# Fitting a minibinder to an HxlR-type protein

An arginine juts from a helix of the target, a bacterial HTH hxlR-type domain-containing protein, on a surface that also offers a phenylalanine, short strands and a proline-rich loop. An 85-residue helical minibinder lies against this site. All structures and binding outcomes here are computed predictions, not laboratory measurements.

Target sequence: MGKNLPACPVETTLMLISDRWKVLIIRDLLDGTKRFGELKKSVGDISQKVLTANLRSMEECGLLTRKVFPEVPPRVEYTLTETGYSLKPVLDAMMEWGTAYKQKSSN

Starting binder: MSEKEREVSDVRELIYNAKALIALLLSGKYEKAKAIKRFTNLMEDVVILHEDYDDFKSKLAKRLFKELVGLVEELYELYHKYLAQ

Each variant applies one or two swaps to the working design, the best binder so far, and is compared with it.

## The helical face and the loop

Problem: Say what I48G does to the interaction with the target.

Solution: It is predicted to tighten the interaction. On binder helix 2, Ile48 rests against target Phe36, Gln48 and Thr52, whereas glycine only grazes the first two. Binder Glu44 now reaches target Phe36 and Thr52, and binder Asp10 pairs with target Lys49, so removing bulk may let the helix settle. I48G enters the working design.

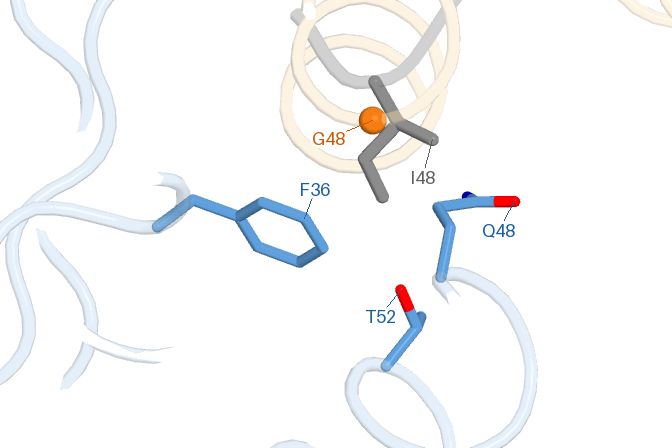
I48G, with the old side chain in gray, the new residue in orange, and target Phe36, Gln48 and Thr52 in blue. Each close-up shows one of several predicted models, with close polar atoms joined by dashes; only those that persist from model to model count as bonds in the text.

Problem: Does V72W disrupt the binder's association with the target?

Solution: Yes, modelled association suffers badly. Binder Val72, on helix 3, touches target Pro74. Tryptophan keeps that contact and hydrogen-bonds to the target's Glu71 backbone, but helix 2 loses contacts with target Glu60, Arg66 and Val68. The large ring probably shifts the binder. Valine stays.

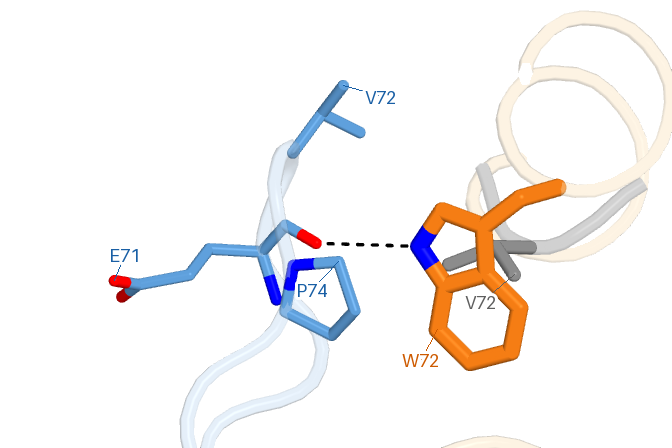
V72W beside target Glu71, Val72 and Pro74.

## The strands and the arginine pair

Problem: What would you expect if F39W and E73K were applied together?

Solution: Expect roughly unchanged binding. Binder position 39 on helix 2 still meets target Val68, and position 73 on helix 3 still meets target Val72 despite its reversed charge. Neither swap is kept.

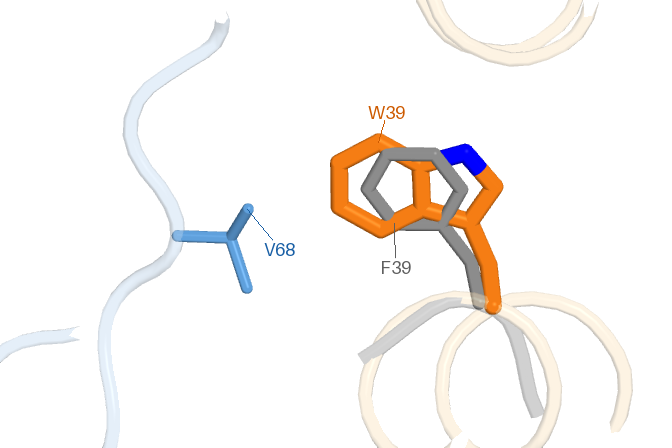
F39W beside target Val68.

Problem: Verdict on N41W?

Solution: Strongly detrimental, by prediction. Binder Asn41, on helix 2, hydrogen-bonds to target Arg56 and Arg66. Tryptophan retains the backbone bond and packing with Arg56 but loses the other hydrogen bonds, presumably because its side chain has no oxygen to accept them. Asparagine stays.

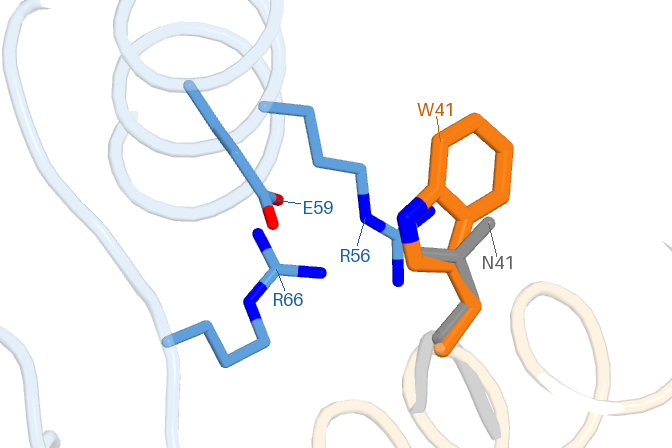
N41W with target Arg56, Glu59 and Arg66.

Problem: Say what E44R with D45I does to the interaction.

Solution: The pair greatly loosens the predicted interaction, leaving no reliable placement for the binder. On helix 2, Glu44 forms salt bridges with target Arg56 and Arg66, and its neighbor Asp45 with Arg56. Removing both acids and adding a positive charge likely turns attraction into repulsion, though the swaps cannot be judged separately. Both are dropped.

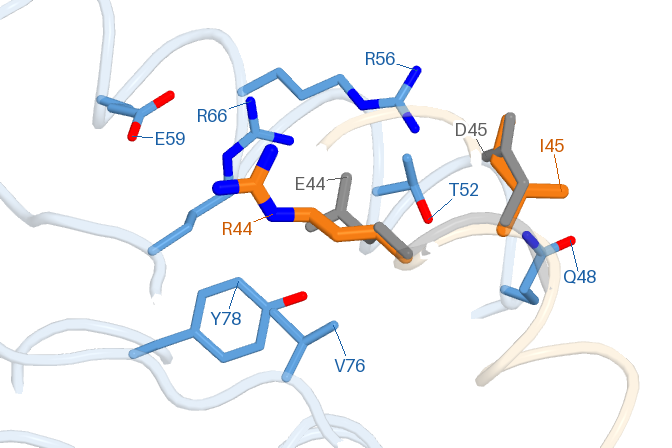
E44R and D45I laid onto the earlier design's pose, near target Arg56, Arg66 and Tyr78.

Problem: Does M43F disrupt association?

Solution: Yes, severely in the model. Binder Met43, on helix 2, lies against target Val68 and Pro74. Phenylalanine also reaches target Pro70, but neighboring binder residues lose contacts with target Phe36, Arg66 and Val68. A flexible chain seems to fit better than a rigid ring. Methionine stays.

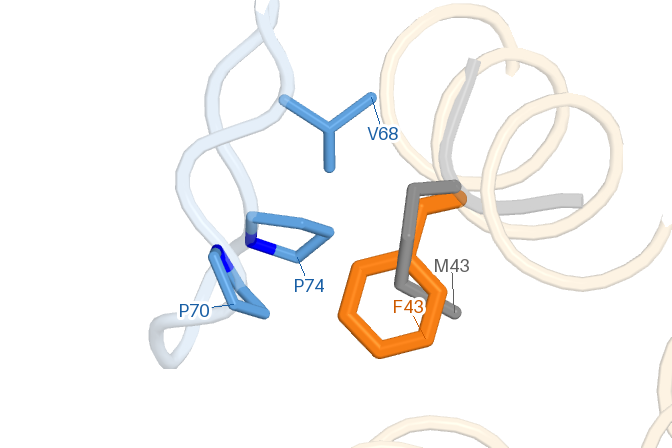
M43F among target Val68, Pro70 and Pro74.

Problem: What would you expect from D45P?

Solution: Expect much weaker binding. Binder Asp45 pairs with target Arg56, while the variant finds no trustworthy bound arrangement. Proline removes the charge and can distort a helix, and either effect could be responsible. Aspartate stays.

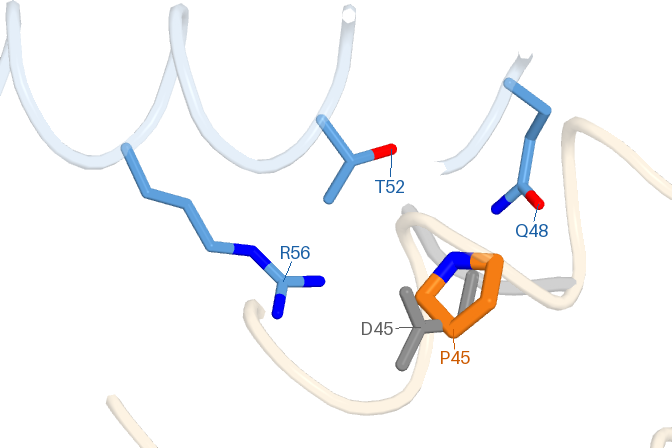
D45P laid onto the earlier design's pose, near target Gln48, Thr52 and Arg56.

Problem: Verdict on E44D?

Solution: Highly detrimental to predicted binding, with no dependable docking. Besides bridging both target arginines, binder Glu44 hydrogen-bonds to target Tyr78. Aspartate has the same charge but is one carbon shorter, which suggests that reach matters here. Glutamate stays.

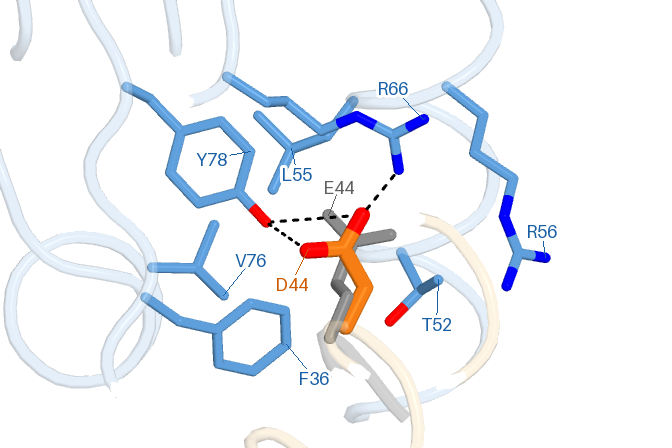
E44D among target Phe36, Thr52, Arg56, Arg66 and Tyr78.

## Around the target's phenylalanine

Problem: Say what D45E with G48Y does to the interaction.

Solution: The computed interaction loosens sharply, and the binder's position becomes uncertain. Lengthening binder Asp45 may misalign its salt bridge to target Arg56, while tyrosine may crowd target Phe36 and Gln48, which glycine only brushes. Either could be the cause, and neither is kept.

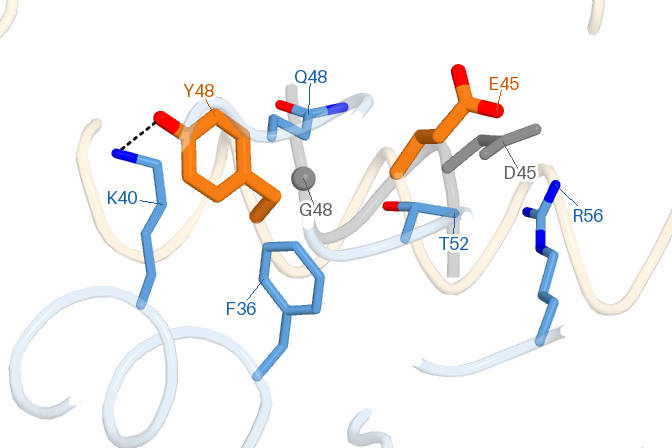
G48Y and D45E near target Phe36, Gln48, Thr52 and Arg56.

Problem: Does V47I disrupt association?

Solution: Yes, predicted association is heavily disrupted. Binder Val47, on helix 2, nestles against target Phe36 and Pro74. Isoleucine adds just one carbon, yet no convincing complex emerges, suggesting a space with little room to spare. Valine stays.

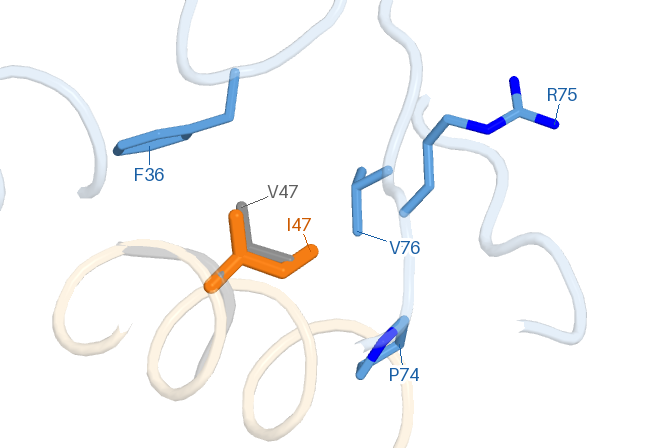
V47I with target Phe36, Pro74, Arg75 and Val76.

Problem: What would you expect from E51T?

Solution: Expect about the same binding. Binder Glu51, farther along helix 2, leans on target Gly37, while threonine only skims target Phe36, Gly37 and Lys40. The glutamate has no salt bridge to lose, which may explain the tolerance. The working design is unchanged.

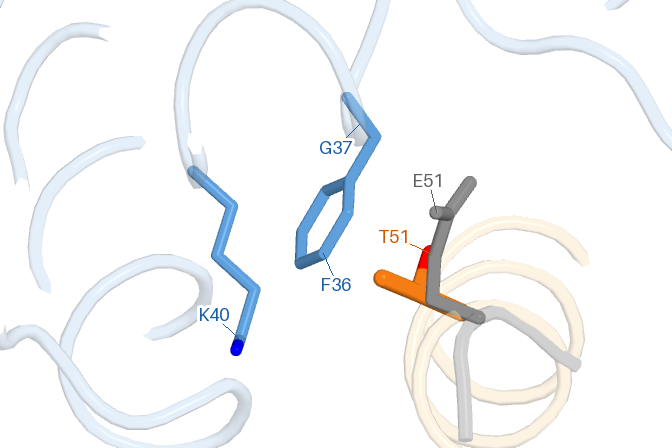
E51T near target Phe36, Gly37 and Lys40.

## Along the proline-rich loop

Problem: Verdict on Y76V?

Solution: Beneficial, by prediction. Binder Tyr76, on helix 3, covers target Pro70, Glu71, Val72 and Pro74 and hydrogen-bonds to the Glu71 backbone. Valine keeps only the packing on the first three. Binder Phe39 and Tyr79 gain target Pro70, and binder Asp52 pairs with target Lys40, although contacts with target Glu60, Arg66 and Pro73 lapse. The smaller side chain may let the loop seat differently. Y76V joins the working design.

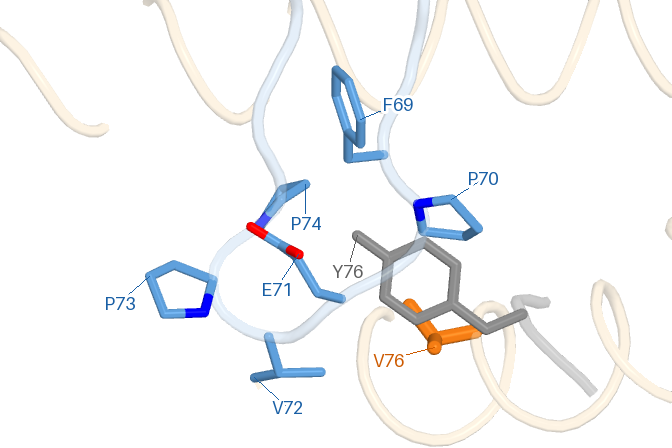
Y76V along the target loop from Phe69 to Pro74.

Problem: Say what V47L with D52Y does to the interaction.

Solution: The modelled interaction becomes far looser. Binder Leu47 holds target Pro74 but trades Phe36 for Val76, and binder Glu51 loses target Phe36 and Gly37. At position 52 of helix 2, tyrosine replaces the salt bridge to target Lys40 with a hydrogen bond. Crowding at 47 would agree with V47I, but the lost charge may contribute. Both swaps are dropped.

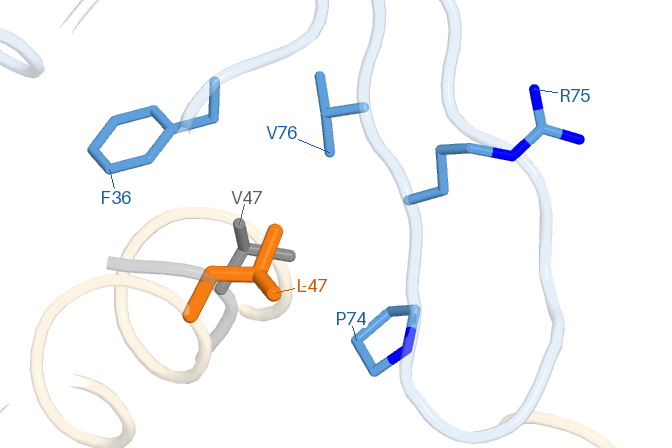
V47L with target Phe36, Pro74, Arg75 and Val76.

Problem: Do N41H and V72Y disrupt association?

Solution: Yes, the predicted disruption is large. Binder His41 stays on target Arg56 but loses asparagine's hydrogen bond to target Arg66. Binder Tyr72 spreads from target Pro74 onto Glu71 and Val72, bonding to the Glu71 backbone, while binder Val76 and His80 lose loop contacts. Each swap echoes the tryptophan at its position, so both may hurt. Neither is kept.

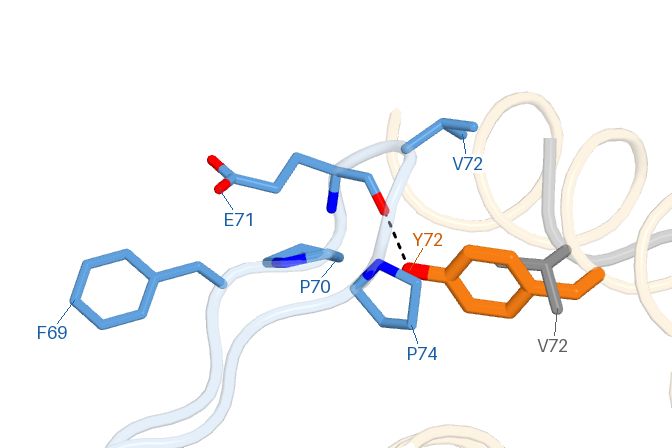
V72Y beside target Pro70, Glu71, Val72 and Pro74.

Problem: What would you expect from T40N with V69M?

Solution: Expect stronger binding. On binder helix 2, Asn40 touches target Val68 as threonine does. On helix 3, Val69 has no consistent target contact, but the longer methionine reaches target Pro73. That nonpolar contact may outweigh binder Phe39 leaving target Val68, though neither swap is tested alone. Both are carried forward.

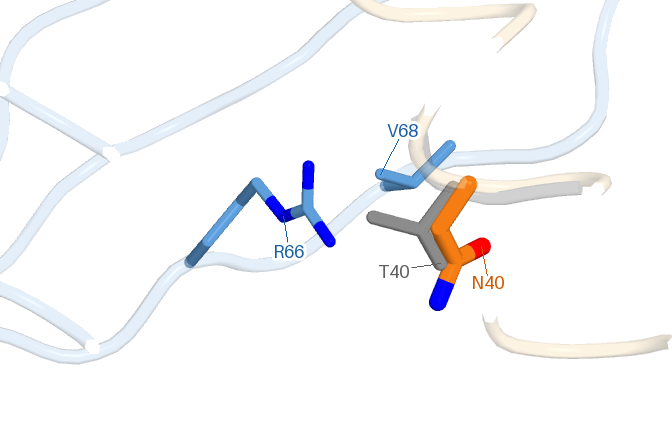
T40N beside target Arg66 and Val68.

Problem: Verdict on M43Y with L49N?

Solution: Very detrimental in the model. Binder Tyr43 keeps methionine's partners and adds target Pro70 and a hydrogen bond to the Glu71 backbone. Also on helix 2, Asn49 makes a backbone hydrogen bond with target Gln48, which leucine hardly reaches. However, binder Asp10, Glu44 and Val46 lose target Lys49, Thr52 and Pro74, respectively. As with M43F, a ring may displace the helix, though L49N could share the blame. Both are dropped.

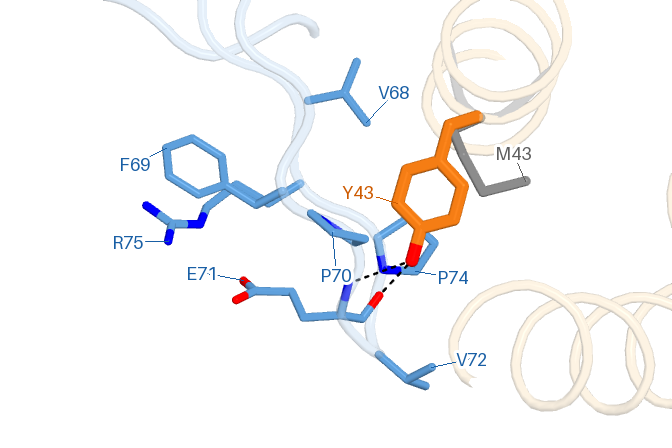
M43Y among target Val68, Pro70, Glu71 and Pro74.

## The whole interface

The best design carries T40N, I48G, V69M and Y76V. It ranks far above the start, with a confidently predicted interface.

Final binder: MSEKEREVSDVRELIYNAKALIALLLSGKYEKAKAIKRFNNLMEDVVGLHEDYDDFKSKLAKRLFKELMGLVEELVELYHKYLAQ

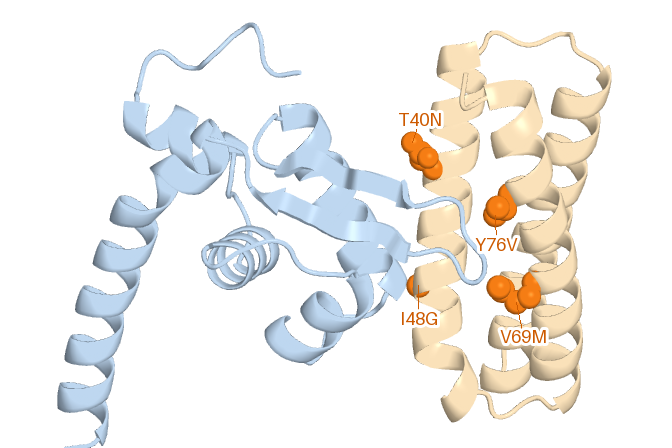
The final complex, with the target pale blue, the binder pale orange and side chains that differ from the start as orange spheres.

The predictions favor a polar center on binder helix 2 facing target Arg56 and Arg66: glutamate at 44 for charge and reach, aspartate at 45, and asparagine at 41 for hydrogen bonding. Binder Asp10 and Asp52 add outlying salt bridges to target lysines.

Around that center they favor modest side chains on the binder: glycine at 48 and valine at 47 near target Phe36, and methionine at 43 with valines at 72 and 76 along the target loop. Binder Met69 and Asn40 are favored as a pair, while positions 39, 51 and 73 tolerate the swaps tried.

The predictions argue against altering the central acids, enlarging binder Val47, or placing aromatic rings at binder positions 41, 43 and 72, even where a ring adds contacts of its own.